# Fitting a nanobody to a response regulator receiver protein

How can a protein loop cover greasy side chains without stranding the polar groups beside them away from water? That is the problem at this site on the response regulator receiver protein of Candidatus Koribacter versatilis, where aromatic and aliphatic residues lie near charged ones.

Target sequence: MSKQPKILFVEDSIFFRKAVTQTLTNEGFEVQTAATGEEALQRAQNETPDMILLDMMLPRLDGMMVLRILRSGEKTRNIPVIVLSGNAMERDRATAQKLGISHYFRKDASPITELVTTMRAMLGVVA

Starting nanobody: QVQLVESGGGLVQAGGSLRLSCAASGRTSSIYAMGWFRQAPGKEREFVAAINLSSGSTYYADSVKGRFTISRDNAKNTVYLQMNSLKPEDTAVYYCAASNYDFLITILFLYLYWGQGTQVTVSS

Here is the predicted structure of the unmutated complex.
């Protein structure tokens, strides 16, 4: 019996956050959420998730800054990060890749089922 | 588990019409939204139209407004895309998609179930 993976999902949109959380919970993940970059950093430090799903479009402390801070922290620098983005900004993708993200998903190019498949492969969970 | 099967694609001359159908089967009682996307050769898949199955509310991409109409037959678990005044730029594989979220969805990411696609070719 495998342990239920803990996912920190960082997303400020109430509807998008609820929809994705519902899908991931149905797929067997334990999901915790953060609506802001500050909350995300606090939860990542205190709860040590198995993976972070990071929406880059966050208010005030944007997703790129969250990623930089995660990578500088002793407890958080090795947590796998998947970036979710609403647009195809090549510069942002390249910068995120240099900061060691595992994958970059565009919300207008890939359905959530492809995200779930990727998450399972990364975490060693077979459906 | 929900399966979606598109039909009605084909070859048509510019200015013509086609009607696409998407039949849903399986655990369809949880499906609240359906939509159409399309992908032209060498291009990314793009949103075309969506319908909320409970309210009947619809939404269209600007490129198809006034020419395409999405409709539903809830008794048959089927949605339709009536495509009128077709242009060569409408040439694409058309995909039906469905979701269990009860609101109008235009974001590809939130569609959980997808059909195999049906080819629409509009010749000049």
């Amino acid at each position: 019996m495998s342990k239920q993976p803990k996912i920190l999902f960082v997303e400020d949109s109430i509807f998008f956050r609820k929809a994705v959380t519902q899908t991931l919970t149905n797929e067997g993940f334990e999901v915790q959420t953060a609506a802001t970059g500050e909350e995300a950093l606090q939860r990542a430090q205190n709860e040590t998730p198995d993976m972070i799903l990071l929406d880059m479009m966050l208010p005030r402390l944007d997703g790129m800054m969250v990623l930089r801070i995660l990578r500088s922290g002793e407890k958080t620098r090795n947590i796998p990060v998947i970036v979710l983005s609403g647009n195809a900004m090549e510069r942002d993708r390249a910068t995120a890749q240099k900061l060691g993200i595992s994958h970059y998903f565009r919300k207008d190019a890939s359905p959530i089922t492809e995200l779930v498949t990727t998450m399972r492969a990364m975490l060693g969970v077979v459906a | 588990q929900v399966q979606l099967v598109e039909s009605g694609g084909g070859l048509v001359q510019a200015g013509g019409s086609l009607r696409l159908s998407c039949a849903a089967s399986g655990r369809t009682s949880s499906i609240y939204a359906m939509g159409w996307f399309r992908q032209a050769p060498g291009k990314e898949r793009e949103f075309v139209a969506a319908i909320n199955l409970s309210s009947g509310s619809t939404y269209y991409a600007d490129s198809v407004k006034g020419r395409f109409t999405i409709s539903r037959d809830n008794a048959k678990n089927t949605v339709y895309l009536q495509m009128n005044s077709l242009k060569p730029e409408d040439t694409a594989v058309y995909y039906c998609a469905a979701s269990n979220y009860d609101f109008l969805i235009t974001i590809l990411f939130l569609y959980l179930y997808w059909g195999q696609g049906t080819q629409v070719t509009v010749s000049s």

All structures and effects on binding here are a computer model's presumably reasonable guesses, and none has been measured. Numbering is sequential along each chain, without an antibody scheme. Residues belong to the nanobody unless assigned to the target. Each variant is made from and compared with the current lead, initially the starting design.

## 1. p.Phe109Trp + p.Leu110Ile + p.Leu112Ile

In the CDR3 loop, Phe109 nestles among target residues including Phe16, Val20, Leu84 and Leu115. Leu110 meets target Phe16, and Leu112 grazes target Thr23, Ile112 and Thr113. How do these mutations affect the thermodynamic favourability of binding?

Result: It is predicted to fall sharply. No reliable binding arrangement emerges. Tryptophan may be too bulky, but its effect cannot be separated from the others.

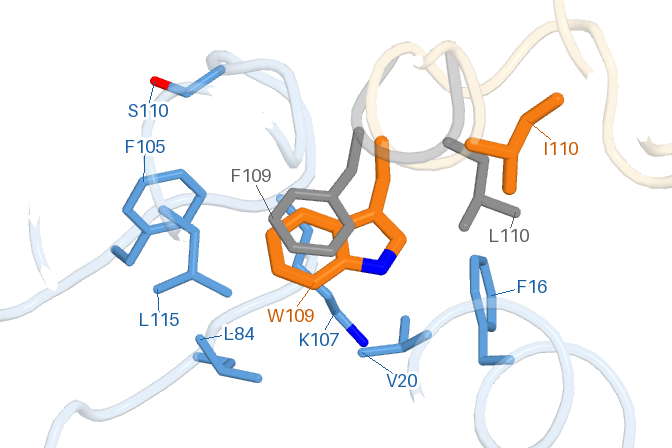
p.Phe109Trp + p.Leu110Ile near target Phe16, Val20 and Leu115, with old side chains gray, new ones orange and target residues blue. These views use one predicted model apiece and draw its polar contacts as dashes; the discussion ignores those that don't recur across predictions.

## 2. p.Tyr101Ile + p.Leu108Val + p.Leu112Thr

Tyr101, also in CDR3, rests on target Ala19 and hydrogen-bonds to its backbone and to target Thr23. Leu108 lines the target's Asp108–Pro111 loop, while Leu112 is peripheral. Would this variant outcompete the current lead?

Result: No, it is predicted to lose badly. Its placement is uncertain. Isoleucine cannot reproduce tyrosine's side-chain hydrogen bonds, and the smaller replacements may cover too little surface.

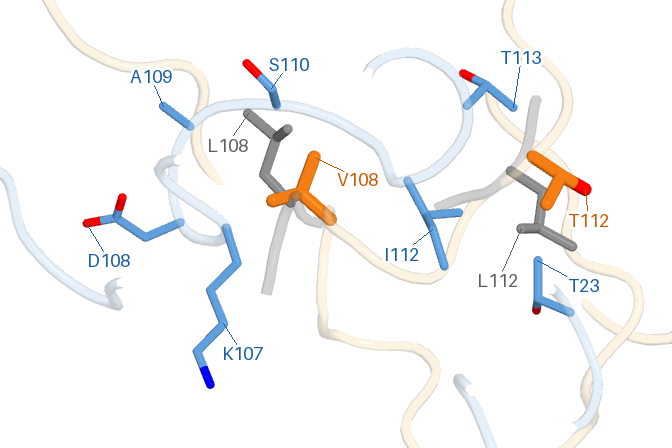
p.Leu108Val + p.Leu112Thr near target Thr23, Asp108 and Thr113.

## 3. p.Phe109Tyr + p.Leu112His

Besides packing, Phe109 forms backbone hydrogen bonds with target Lys107 and Ile112. Leu112 only brushes the target. Does this variant weaken or strengthen the association?

Result: It greatly weakens the modelled association. Both replacements add polarity, but without a dependable complex the cause remains unclear.

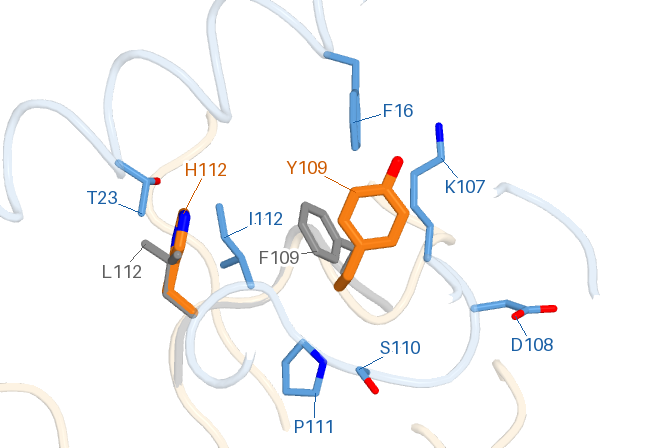
p.Phe109Tyr + p.Leu112His overlaid on the earlier pose, near target Phe16, Thr23 and Lys107.

## 4. p.Phe103Arg + p.Leu108Ile

Phe103 in CDR3 has no lasting target contact, while Leu108 follows the target's Asp108–Pro111 loop. What happens to the favourability of binding?

Result: It rises greatly in the prediction, and this variant becomes the current lead. Arg103 lies against target Phe15, and Ile108 keeps the loop contacts. Tyr101 and Leu110 also reach target Phe15, although the hydrogen bond to target Thr23 disappears. Phe109 trades target Phe16 and Leu84 for target Phe105. Arginine can cover an aromatic ring while keeping its charge hydrated, and isoleucine's branching may steady CDR3. Either could explain the gain.

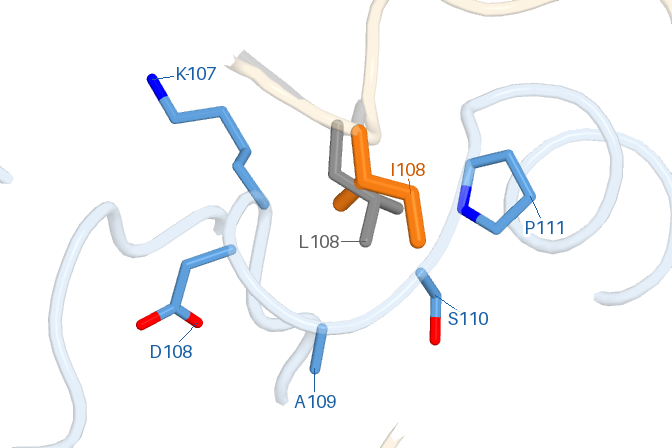
p.Leu108Ile beside target Lys107 through Pro111.

## 5. p.Arg103Trp + p.Phe109Ile

Arg103 touches target Phe15, and Phe109 occupies a pocket formed by target Val20, Phe105, Lys107, Ile112 and Leu115. Would this variant beat the current lead to the target?

Result: No, it is expected to fall far behind. No convincing complex forms in the model. Isoleucine may fill the pocket poorly, and tryptophan may be an awkward substitute for flexible arginine.

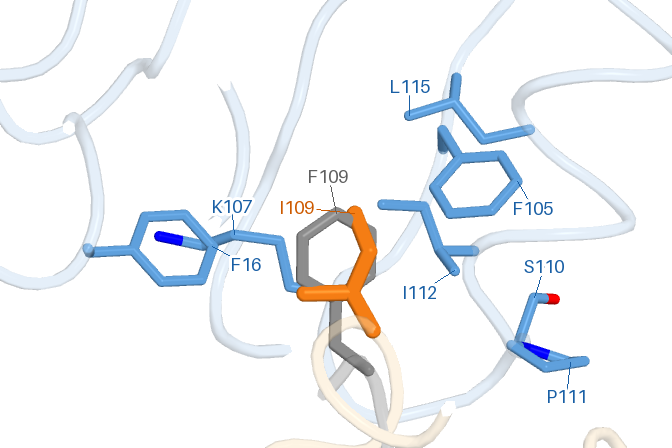
p.Phe109Ile near target Phe105, Ile112 and Leu115.

## 6. p.Tyr32Lys + p.Leu112Ile

Tyr32 in CDR1 makes no persistent contact, and Leu112 skims target Thr23, Ile112 and Thr113. Do these mutations loosen or tighten the association?

Result: They are predicted to tighten it, and both carry forward. Lys32 also lacks a steady partner, and Ile112 skims the same residues, so the contacts do not explain the improvement.

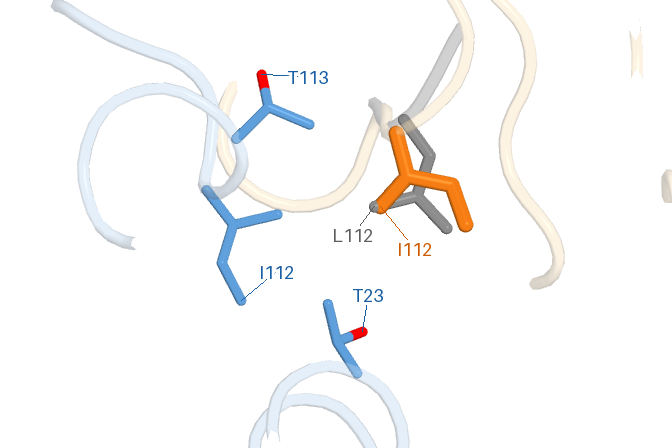
p.Leu112Ile beside target Thr23, Ile112 and Thr113.

## 7. p.Tyr101Phe + p.Arg103Gly + p.Leu110Arg

All three original residues touch target Phe15. Tyr101 also meets target Ala19, and Leu110 meets target Phe16. How is the favourability of binding affected?

Result: It drops steeply in the model, which cannot place the nanobody reliably. Arg110 may bring charge into a sheltered hydrophobic patch, while glycine removes a contacting side chain.

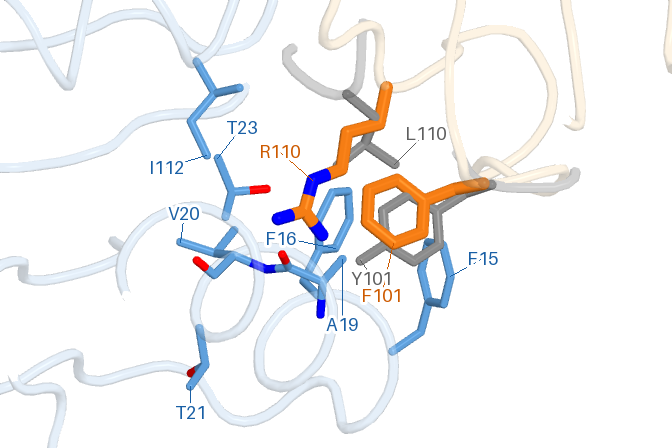
p.Leu110Arg + p.Tyr101Phe overlaid on the earlier pose, near target Phe15, Phe16 and Ala19.

## 8. p.Arg103Phe + p.Ile108Tyr

Arg103 leans on target Phe15, and Ile108 on the target's Asp108–Pro111 loop. Would this more aromatic variant outcompete the current lead?

Result: No, a heavy loss is predicted. The binding geometry is unresolved. Tyrosine may crowd the target loop, though losing arginine could also matter.

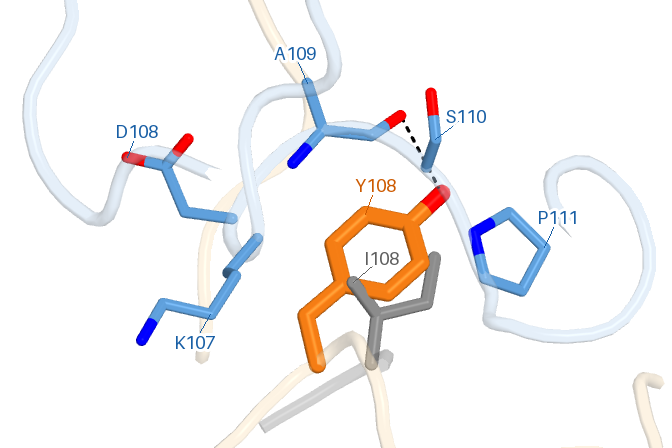
p.Ile108Tyr beside target Asp108, Ser110 and Pro111.

## 9. p.Tyr101Asp + p.Arg103Gly

Tyr101 covers target Phe15 and Ala19, with Arg103 sharing the former. Does this pair of mutations weaken or strengthen the association?

Result: It weakens the computed association. Asp101 keeps both contacts, but Gly103 scarcely reaches target Phe15. A carboxylate probably suits this nonpolar surface poorly, and glycine may loosen the loop.

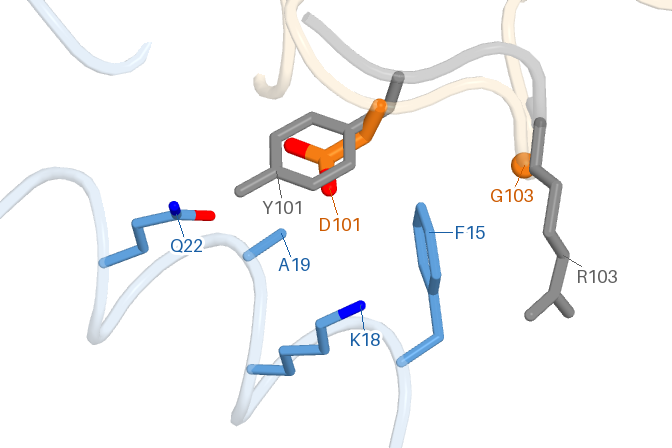
p.Tyr101Asp + p.Arg103Gly near target Phe15, Lys18 and Ala19.

## 10. p.Tyr101Phe + p.Leu104Glu

Tyr101 sits on target Phe15 and Ala19, while Leu104 in CDR3 meets target Phe15 and Phe16. How does the favourability of binding respond?

Result: It is predicted to rise, making this the current lead. Phe101 adds target Gln22, and Glu104 retains both aromatic neighbours. Leu110 gains target Ala19, and Ile112 settles against target Thr113. Closer packing may explain the gain, although neither mutation is isolated. Since Phe101 is tolerated here and Gly103 accompanies a milder loss in variant 9, suspicion in variant 7 falls on Arg110.

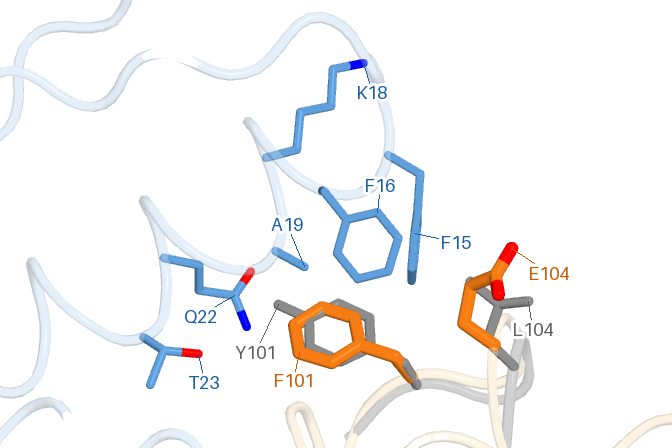
p.Tyr101Phe + p.Leu104Glu near target Phe15, Phe16 and Gln22.

## 11. p.Ile108Gln + p.Phe109Val

Ile108 lines the target loop, and Phe109 fills the pocket beside target Val20 and Phe105. Would this variant win a competition with the current lead?

Result: No, it is expected to lose by a wide margin. The model finds no trustworthy fit. Valine probably leaves empty space, while glutamine is costly to remove from water.

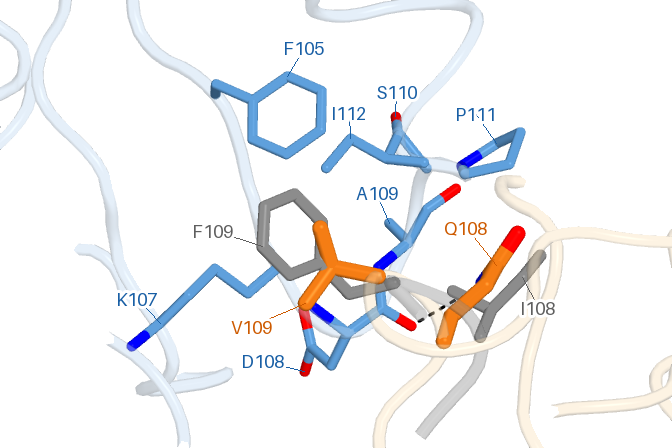
p.Phe109Val + p.Ile108Gln near target Phe105, Pro111 and Ile112.

## 12. p.Phe101Trp + p.Arg103Phe + p.Ile112Gln

Phe101 contacts target Phe15, Ala19 and Gln22. Arg103 meets target Phe15, and Ile112 meets target Thr113. Is the association weakened or strengthened?

Result: It is weakened in the prediction. Phe103 spreads over target Phe15, Phe16 and Ala19, and Phe109 gains a backbone hydrogen bond with target Lys107. However, Trp101, Glu104 and Leu110 lose target Phe15, Leu110 loses target Ala19, and Gln112 makes only glancing contact. The new rings may displace useful neighbours.

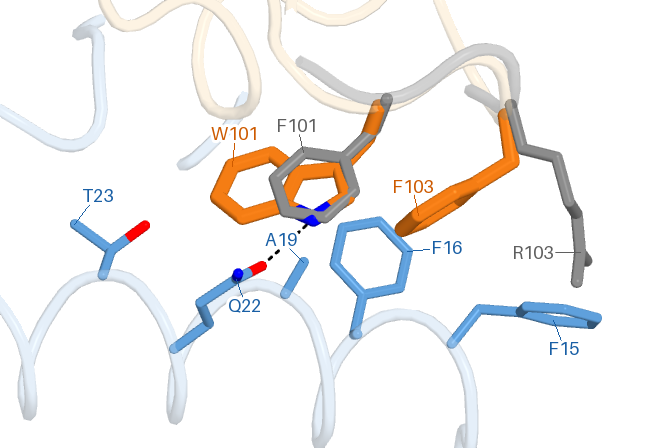
p.Phe101Trp + p.Arg103Phe near target Phe15, Phe16 and Ala19.

## 13. p.Ile108Leu + p.Phe109Tyr

Ile108 spans target Asp108 through Pro111, and Phe109's pocket partners include target Leu115. How do these conservative mutations affect the favourability of binding?

Result: Its computed favourability falls sharply. Leu108 loses target Asp108. Tyr109 loses target Leu115 but keeps the other pocket contacts and the backbone hydrogen bond with target Ile112. These modest changes hardly explain so large a drop.

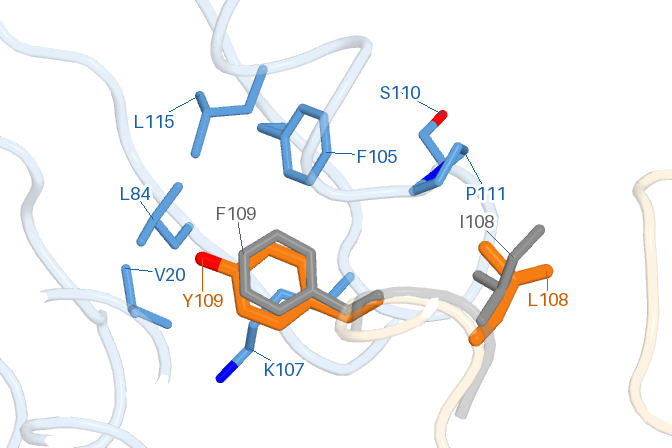
p.Phe109Tyr + p.Ile108Leu near target Val20, Phe105 and Leu115.

## 14. p.Phe101Trp + p.Glu104Pro

Phe101 lies against target Phe15, Ala19 and Gln22, and Glu104 against target Phe15 and Phe16. Would this variant outcompete the current lead?

Result: No, the model suggests it would lose. Both replacements keep those partners, but Leu110 loses target Ala19 and Ile112 loses its packing against target Thr113. A larger ring or a constrained backbone may shift the rest of CDR3.

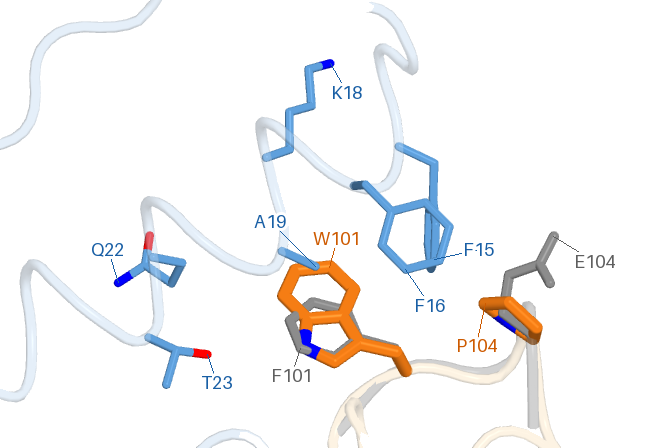
p.Phe101Trp + p.Glu104Pro near target Phe15, Phe16 and Gln22.

## 15. p.Ile108Phe + p.Phe109Arg

Ile108 follows the target loop, while Phe109 sits among target Val20, Phe105 and Leu115. Does this variant weaken or strengthen the association?

Result: It is predicted to weaken it severely. No credible arrangement is found. Burying arginine's charge is probably expensive, and a ring at position 108 may add crowding.

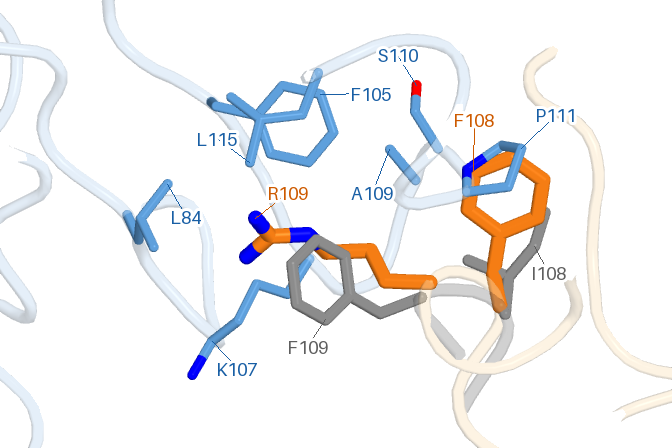
p.Phe109Arg + p.Ile108Phe overlaid on the earlier pose, near target Leu84, Phe105 and Pro111.

## 16. p.Phe101Ile + p.Glu104Lys + p.Phe109Ile

Phe101 and Glu104 both touch target Phe15, and Phe109 occupies the pocket. What do these mutations do to the favourability of binding?

Result: It goes far down in the prediction, leaving the nanobody's position uncertain. As in variants 5 and 11, an aliphatic residue may underfill the pocket, though other mutations accompany it each time.

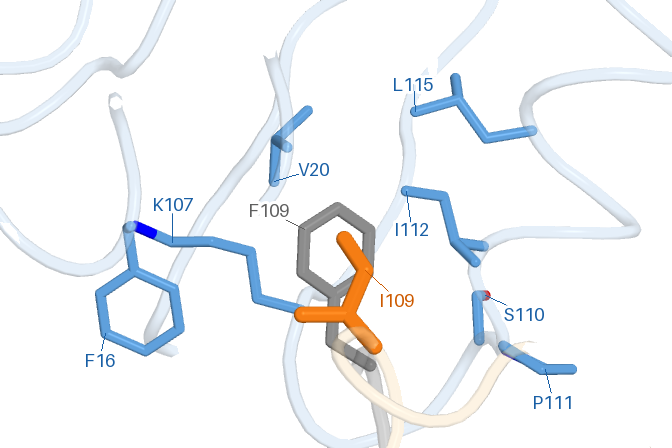
p.Phe109Ile near target Val20, Ile112 and Leu115.

## 17. p.Asn100Gln + p.Ile107Thr + p.Phe109Tyr

Within CDR3, Asn100 has no steady partner, Ile107 brushes target Phe16 and Lys107, and Phe109 fills the pocket. Would this variant outcompete the current lead?

Result: Yes, it is predicted to, and all three mutations are kept. Gln100 grazes target Gln22, and Thr107 makes no lasting contact. Tyr109 exchanges target Leu115 for target Phe16 and retains its backbone hydrogen bond. Tyrosine also appears here in variants 3 and 13, so either its fit depends on its neighbours or the accompanying mutations outweigh its cost.

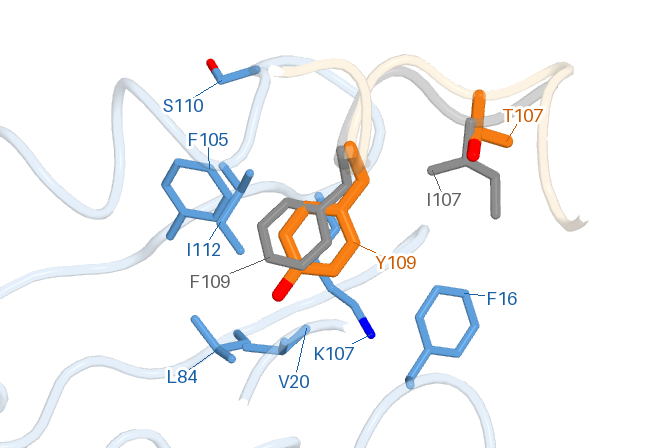
p.Phe109Tyr + p.Ile107Thr near target Phe16, Val20 and Phe105.

## What this target wants from a binder

Variant 17 is the best overall, with a confidently modelled interface and far better predicted binding than the start. It carries p.Tyr32Lys + p.Asn100Gln + p.Tyr101Phe + p.Phe103Arg + p.Leu104Glu + p.Ile107Thr + p.Leu108Ile + p.Phe109Tyr + p.Leu112Ile.

Final sequence: QVQLVESGGGLVQAGGSLRLSCAASGRTSSIKAMGWFRQAPGKEREFVAAINLSSGSTYYADSVKGRFTISRDNAKNTVYLQMNSLKPEDTAVYYCAASQFDREITTIYLYIYWGQGTQVTVSS

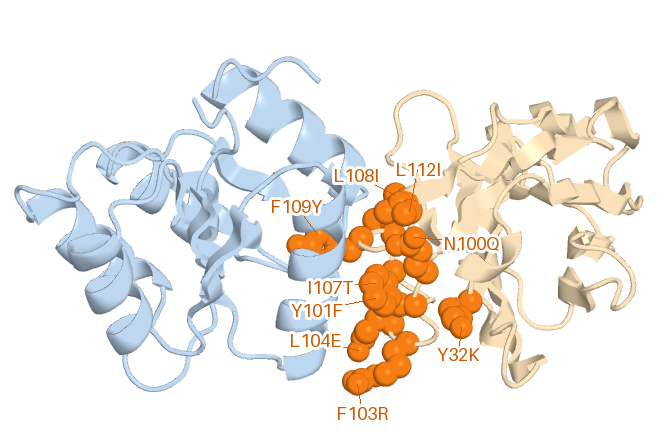
The final complex, with the target pale blue, the nanobody pale orange and side chains that differ from the start as orange spheres.

The predictions favour an interface carried by CDR3, although no mutation is tested alone. Position 109 suits phenylalanine or, in some settings, tyrosine, with its backbone hydrogen-bonded to target Ile112. Isoleucine at 108 follows the target loop. Phe101, Arg103, Glu104 and Leu110 cover the helix around target Phe15, combining hydrophobic groups with long side chains whose charged tips can presumably stay in water. Ile112 rests against target Thr113. From the framework, Glu44 forms a salt bridge with target Arg106, and Trp114 meets target Pro111.

The predictions disfavour variants with aliphatic, charged or oversized residues at 109, rings or glutamine at 108, arginine at 110, or glycine or aromatics at 103. At 101, they favour a single ring over tryptophan, isoleucine or aspartate. Overall, they reward a close match of shape more than added hydrophobic bulk.